# Side-chain choices for a minibinder against a Phocaeicola lipocalin-like protein

A methionine sits in a loop at one side of this site, offering a flexible, greasy side chain between a glycine and an aspartate. The target is a lipocalin-like domain-containing protein from Phocaeicola, and the binder is a 63-residue minibinder that meets it with a helix, strands and loops. All the structures, contacts and binding outcomes here are computed predictions, not measurements.

Target sequence: MKKIFVVVSAMMGLMTSCNQTVEKSVTGIVCDATMNGVTVVTVDNDTVFVSTLDAKDAGYTGNSFALNDTLTVDYKVMDGINVAESWQVKPVVAELIIGAWTKPISGMDGEDGFLLAADGKAASINSATLVYKTWKREGDKLIMDIESIGNGQTIASTDTMNVLKLDKDSLILDNGGMIMRYHRVRE

Starting binder: SNDDPKDAEDREEFKAQARKFYDAGLAQLGDDEIFIEIIRGRIVIITVHIELDGTFRVDIERL

Predicted starting complex, target first:
Amino acid sequence: MKKIFVVVSAMMGLMTSCNQTVEKSVTGIVCDATMNGVTVVTVDNDTVFVSTLDAKDAGYTGNSFALNDTLTVDYKVMDGINVAESWQVKPVVAELIIGAWTKPISGMDGEDGFLLAADGKAASINSATLVYKTWKREGDKLIMDIESIGNGQTIASTDTMNVLKLDKDSLILDNGGMIMRYHRVRE
Amino acid sequence: SNDDPKDAEDREEFKAQARKFYDAGLAQLGDDEIFIEIIRGRIVIITVHIELDGTFRVDIERL
């Protein structure tokens, strides 16, 4: 009986296989976008084209991108062509929560609220005792640093509120069960 | 004035504002927390009574 060795030879052949297909990534601003490709400009001013055709044919449903978005593309090079496998989009669209937001003061003519500035600063509208200082977003939350003034004393606090609705005209917040419905102040 | 239902939402907001002072130890049971606002040129005095039983009661006076 000489059943010595066929298994060892097969295993040696398999061990020489290597995978070098998914090792490249590029991040840049989208300067051209077609149905089947995207070109980005990197921070070093290099332009890099990546074909998206094969990824889409394989059923990849990555987020949509547009001109001026920041895009990170994972790709491999095939026959001198950069071929995308996946991507991540950082949209250039301005943060929709930025602006002035007010709601009616019950029992009076007038409205109170806040201004959310692009640099993360806030300001109060029509409130002397509730002074908004800063804001930031974390997921579905609006986080605001606030000073309250009562009996001539000032206390600093932070409100973490759930954003229940945000569109071009409406901001609805849940602050610890207190629902506050703001509209955007235009002009 | 004290129980006017038209002011119910304002009363809840001022109770929440006064709660911050109470939780920080800057107001005690039996104390009042007073907020002074100027709304459309009128002085509005808001008094939050922190009752001995731990309930909050809001009076709003428009001068």

Residues numbered up to 63 below belong to the binder, and those above 100 to the target. Each candidate is made from, and compared with, the working design, meaning the best one so far.

## The N-terminus and the face toward T129 and I155

The first candidate carries S1D, and the predicted verdict is an equivalent binder. Neither serine nor aspartate keeps a steady target contact from this terminal position, so the charge probably has little to act on. Nearby, K6 gains contacts with target P104 and S106, and D7 with S106, to no net benefit. The starting design stays.

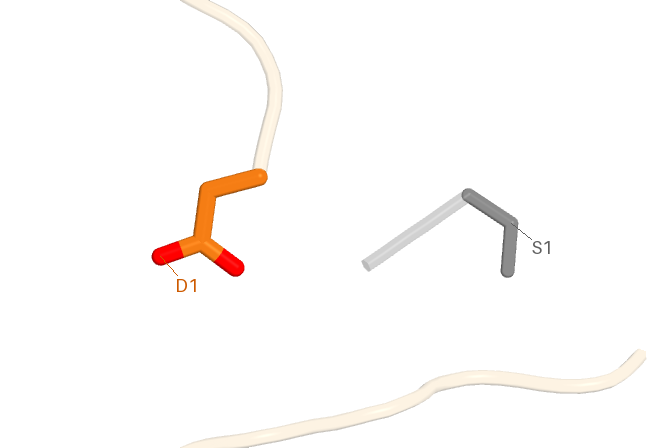
S1D, with the old binder laid onto the new pose and no target residue near enough to draw; close-ups show old side chains in gray, new ones in orange and target residues in blue. These views use one predicted model apiece and draw its polar contacts as dashes; the text follows the consensus of the predictions, so the two can differ.

For I36W, predicted affinity is severely compromised. I36, on the first strand, only grazes target A128 and T129, and the tryptophan variant has no reliable bound model. A lightly contacting position need not have spare room: the indole may crowd the interface or the binder's own core. I36 stays.

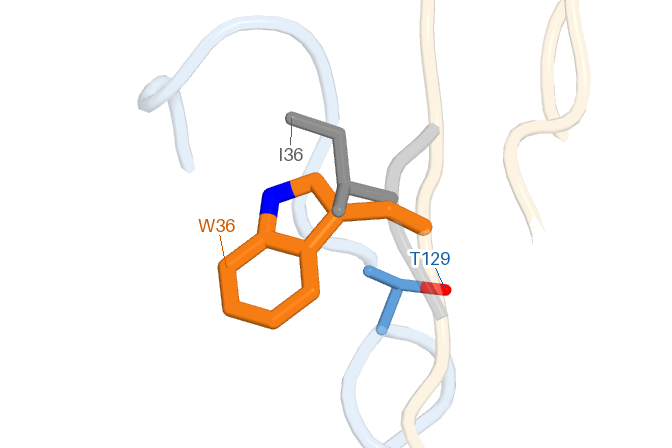
I36W beside target T129.

Given F21Y, the candidate is expected to fall far short of the working design. From the helix, F21 lies against target S148, I149, G150, Q153 and I155. The tyrosine version cannot be placed with confidence, perhaps because this close-fitting patch has trouble accommodating a hydroxyl. Phenylalanine is kept.

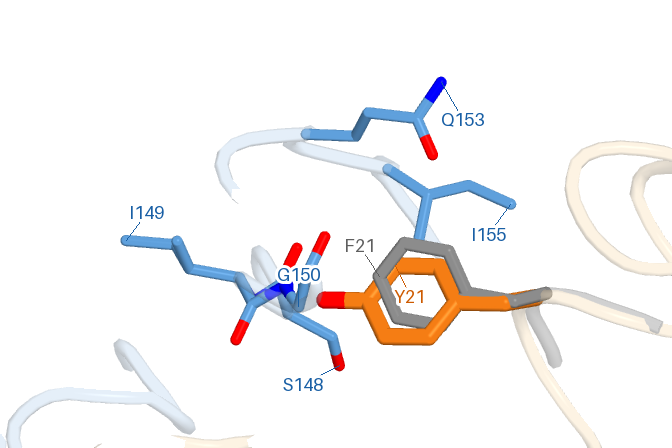
F21Y laid onto the earlier pose, with target S148, I149, G150, Q153 and I155.

L26F is flagged for a large predicted affinity loss. L26 sits in a loop and rests against target I155, an aliphatic pairing. With phenylalanine, no dependable complex emerges. Both residues are hydrophobic, so the ring's size and shape are the likelier problem, and leucine remains.

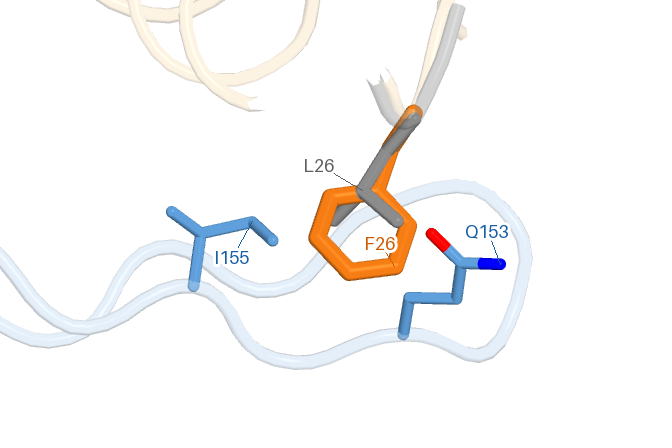
L26F near target Q153 and I155.

## The binder's strands

Relative to the working design, R62W is predicted to make an equivalent binder. On the third strand, either side chain leans on target M108, suggesting that this contact needs no positive charge. K6 and D7 also pick up contacts with target S106, but the edit is not carried forward.

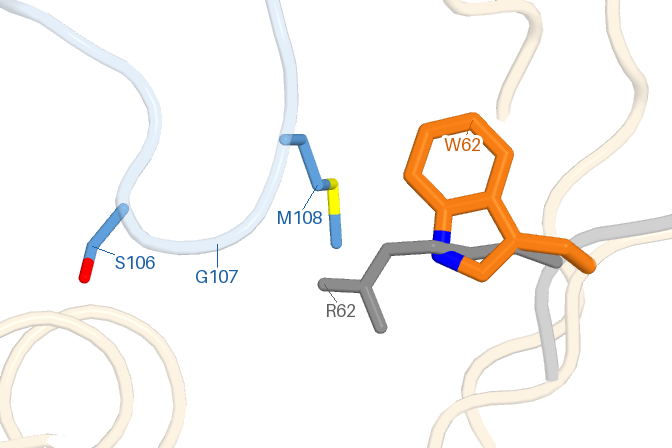
R62W with target S106, G107 and M108.

I34L is probably a neutral change, going by the prediction. This first-strand residue hydrogen bonds to target N151 through its backbone, which leucine does just as well. Elsewhere, V44 loses touch with target M108 while K6 and D7 reach S106. The working design keeps isoleucine.

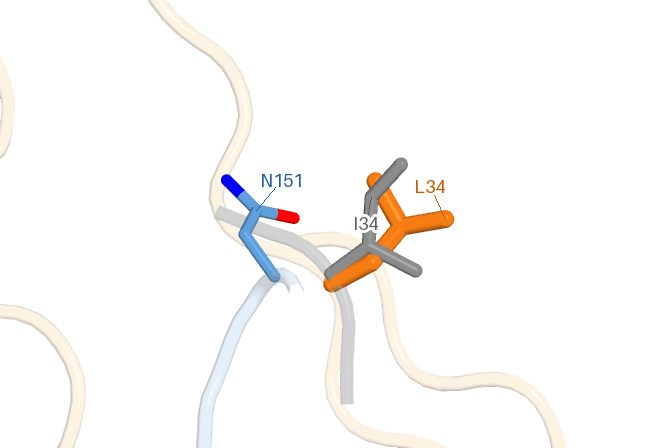
I34L beside target N151.

For F35Y, the computed verdict is an impaired binder. F35, next along the strand, covers target T129, I149 and G150, whereas the variant's placement is uncertain. Burying a hydroxyl means stripping water from it, a cost this patch may not repay. F35 stays.

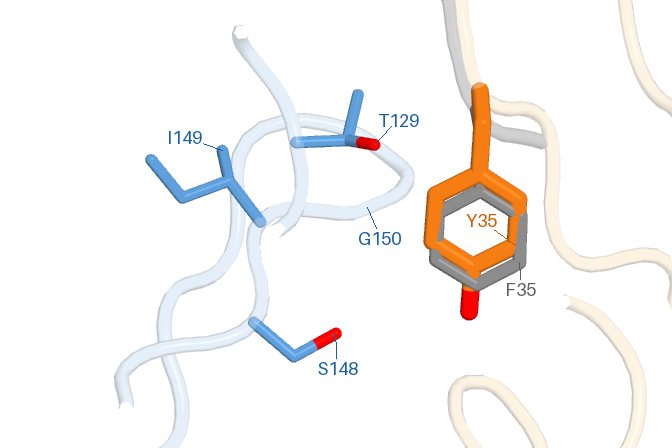
F35Y with target T129, S148, I149 and G150.

## The helix and its surroundings

With K20I, L26F and R62G together, predicted affinity is badly compromised. Before the edits, helix residue K20 hydrogen bonds to target S157 and forms a salt bridge with D159, while L26 meets I155 and R62 meets M108. Afterward there is no trustworthy pose. L26F is already very damaging alone, so this rejected candidate says little about the other two edits.

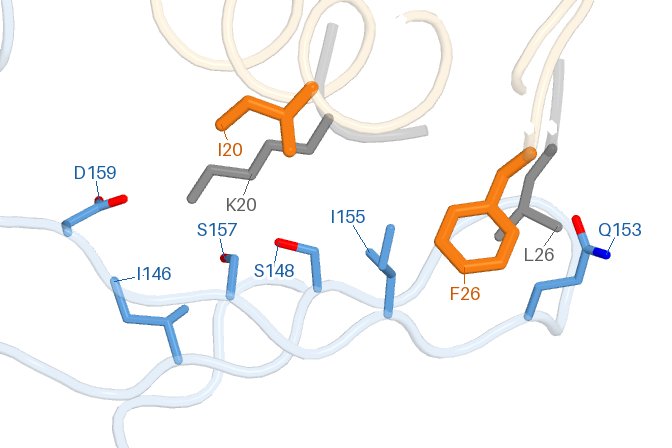
L26F and K20I laid onto the earlier pose, with target I146, S148, Q153, I155, S157 and D159.

Given E13I, the candidate is expected to match the working design. On the helix, E13 pairs with target K103 and touches M178, but also sits near the negative D112. Isoleucine keeps the M178 contact and drops both the attraction and the repulsion. E9 takes over the K103 salt bridge, and R62 bonds to the backbone of target S106. These changes may roughly cancel, and E13 is retained.

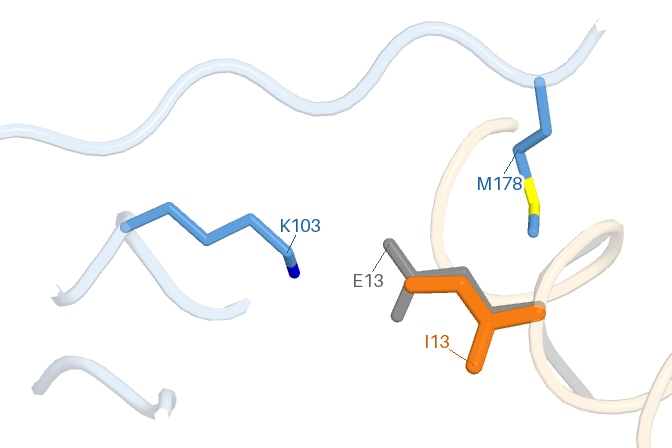
E13I with target K103 and M178.

D7F is flagged for a predicted affinity gain. In the loop before the helix, aspartate only brushes target S106 and G107, while phenylalanine settles against G107 and M108. Glycine leaves its backbone accessible to a flat ring, and methionine is a good partner for aromatics, which plausibly explains the gain. K6 also forms a backbone hydrogen bond with target G107, E9 contacts S106, and Q17 rests on T129. This becomes the working design.

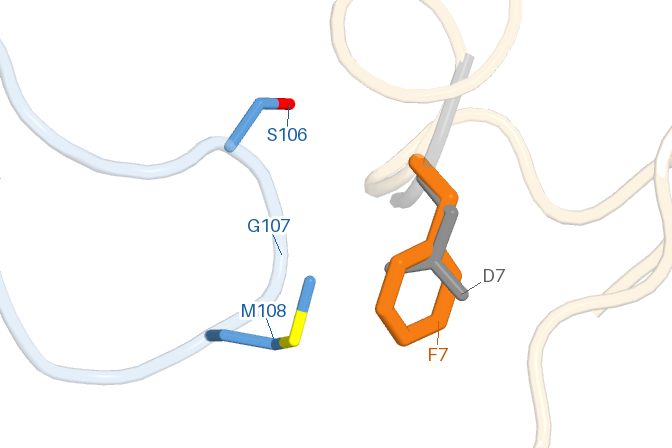
D7F with target S106, G107 and M108.

Relative to this new working design, F21Y is predicted to make a much poorer binder. This time there is a pose to inspect. Y21 hydrogen bonds to the side chain of target S148 and the backbones of S148, I149, G150 and Q153, but lacks phenylalanine's packing against I149 and Q153. Q17 gains a bond to S148, while K20 and E33 lose their packing against S157 and N151, respectively. The new hydrogen bonds apparently fail to pay for desolvation and a disturbed fit, so F21 stays.

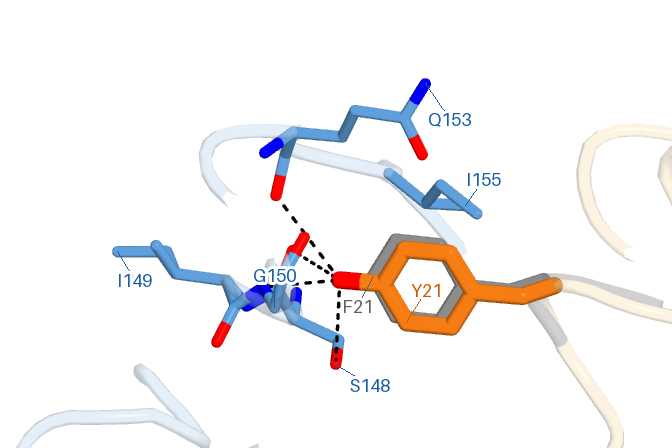
F21Y among target S148, I149, G150, Q153 and I155.

K20W reads as a far worse binder in the prediction. Lysine lies along target S157, hydrogen bonds to it and pairs with D159; the tryptophan variant finds no convincing bound arrangement. Lost charge, added bulk or both could be responsible, and lysine is kept.

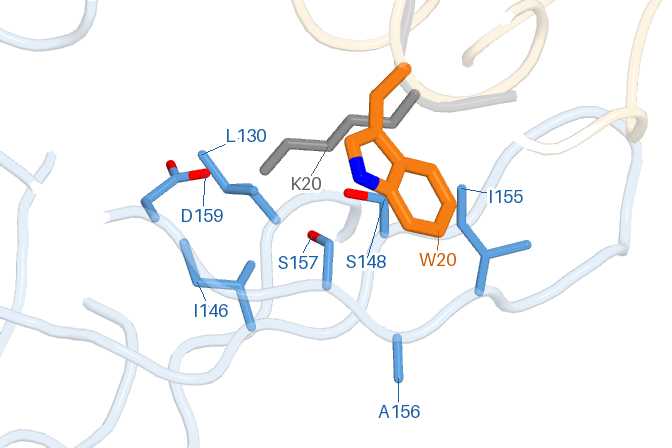
K20W laid onto the earlier pose, with target L130, I146, S148, I155, A156, S157 and D159.

## Around target T129, N151 and M108

The next candidate combines E33D, F35R and I39T, and the predicted verdict is a severely impaired binder. All lie on the first strand, where E33 contacts target G150 and hydrogen bonds to N151, F35 covers T129, I149 and G150, and I39 meets I105 and M108. The variant cannot be reliably positioned. Putting charged or polar groups on those largely nonpolar patches is a plausible cause, though no edit is isolated. None is kept.

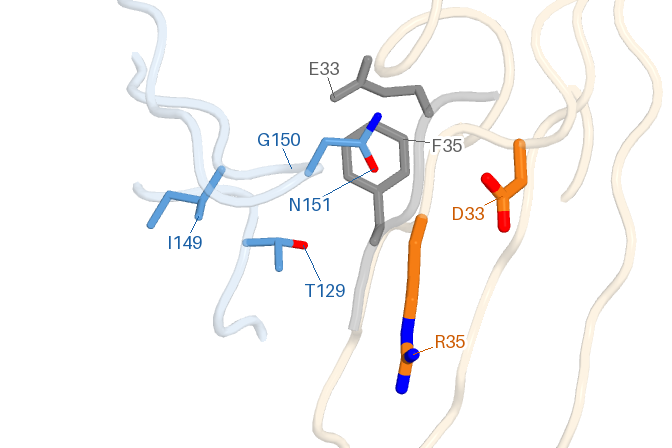
F35R and E33D with target T129, I149, G150 and N151.

For F14S, modelled affinity is heavily compromised. F14, on the helix, makes only glancing contact with target T129, yet the serine variant has no credible pose. Direct contacts do not explain so large a loss. The ring may support the binder's own fold, and it stays.

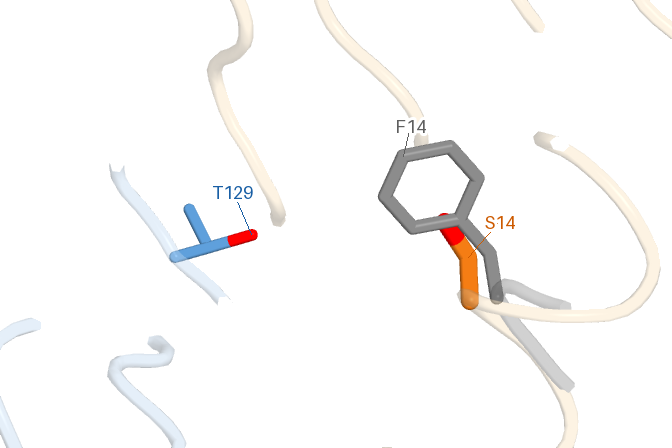
F14S laid onto the earlier pose, beside target T129.

Given E33V, R40D and R62I, the candidate is expected to surpass the working design. On the first strand, V33 gives up glutamate's hydrogen bond to target N151 and only skims G150 and N151. In a loop, R40's contacts with target D109 and G110 give way to an aspartate near the like-charged D109. I62 preserves the third strand's M108 contact. F7 gains packing against target S106, but the K6, E9 and Q17 contacts that arrived with D7F disappear.

These contacts do not account for the improvement. Valine and isoleucine both suit strands and might stabilize the binder, but no edit can be credited alone. All three enter the working design.

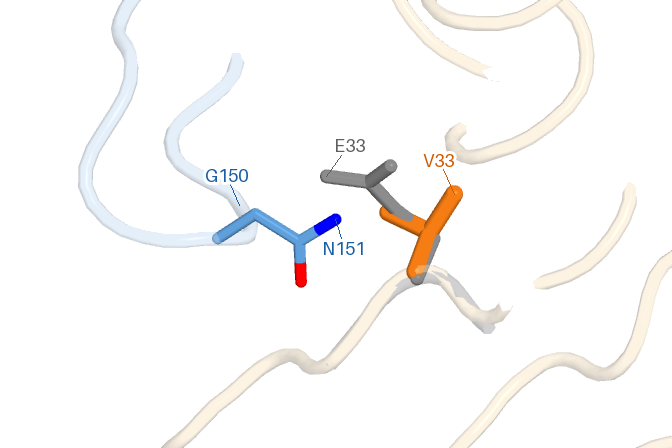
E33V beside target G150 and N151.

## The target loop at S106 and G107

F7Y is flagged as making little difference to predicted affinity. From this binder loop, either ring lies against target S106 and G107. Unlike at positions 21 and 35, the hydroxyl is tolerated, possibly because it can stay in water. F7 remains.

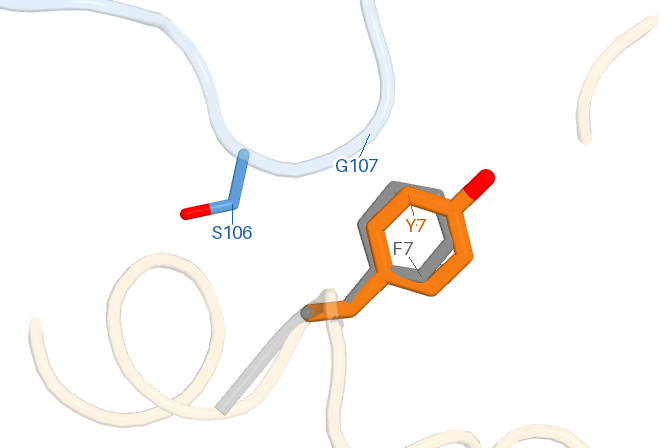
F7Y with target S106 and G107.

Relative to the working design, D10L is predicted to make a far better binder. On the helix, D10 touches target S106 and hydrogen bonds to its backbone, whereas L10 bonds to S106 through its own backbone. K6 regains its backbone bond with target G107, and D40 comes to rest on D109. Packing is lost between F7 and S106, Q17 and S148, and K20 and S157.

Leucine shows no new side-chain packing on the target, so the contacts leave the size of the gain unexplained. It favors helices more than aspartate does, and it may also avoid the cost of partly burying a charge beside the target loop. The edit is kept.

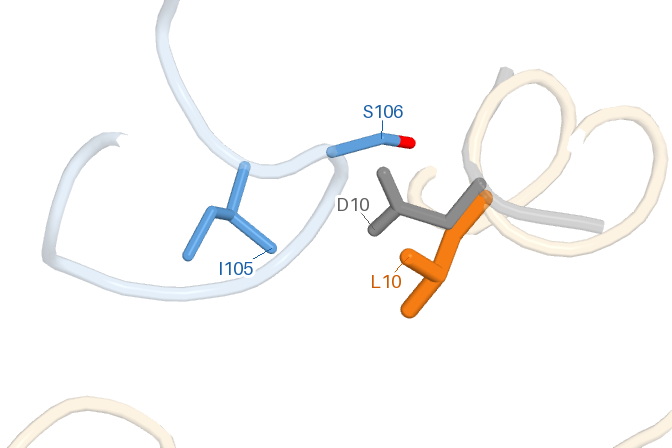
D10L with target I105 and S106.

## The interface as a whole

The best design overall carries D7F, D10L, E33V, R40D and R62I. It is predicted to bind far better than the start, and its interface is modelled with confidence.

Final binder: SNDDPKFAELREEFKAQARKFYDAGLAQLGDDVIFIEIIDGRIVIITVHIELDGTFRVDIEIL

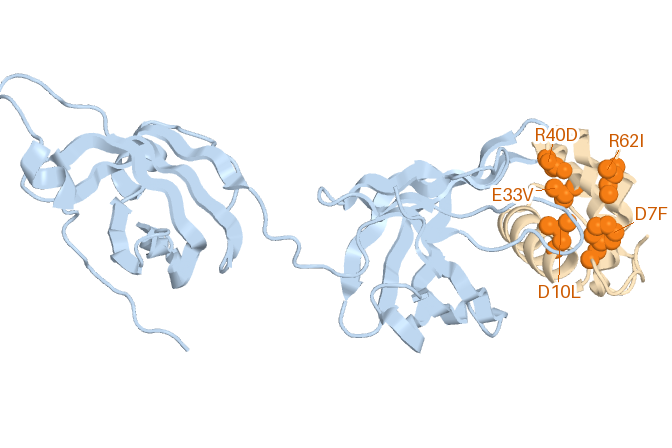
The final complex, with the target in pale blue, the binder in pale orange and side chains that differ from the start as orange spheres.

Against the target's strands, the predictions favor closely fitted hydrophobic side chains: phenylalanine at binder positions 21 and 35 around I149 and G150, and leucine at 26 against I155. Lysine at 20 supplies a partner for S157 and D159. The backbones of D32 and I34 hold N151, with leucine equally acceptable at 34. E37 hydrogen bonds along target S127 to T129, and Q17 to T129 and S148, though neither is tested by an edit.

At the target's methionine loop, the predictions favor an aromatic at binder position 7, either phenylalanine or tyrosine, and leucine over aspartate at 10. I39, V44 and I62 provide nonpolar contact with M108, although V33, D40 and I62 are supported only as a set. Positions 1, 13 and 62 tolerate the single edits tried.

The predictions argue against hydroxyls on the rings at 21 and 35, bulky aromatics at 20, 26 and 36, and shrinking F14 to serine, however little it appears to touch the target.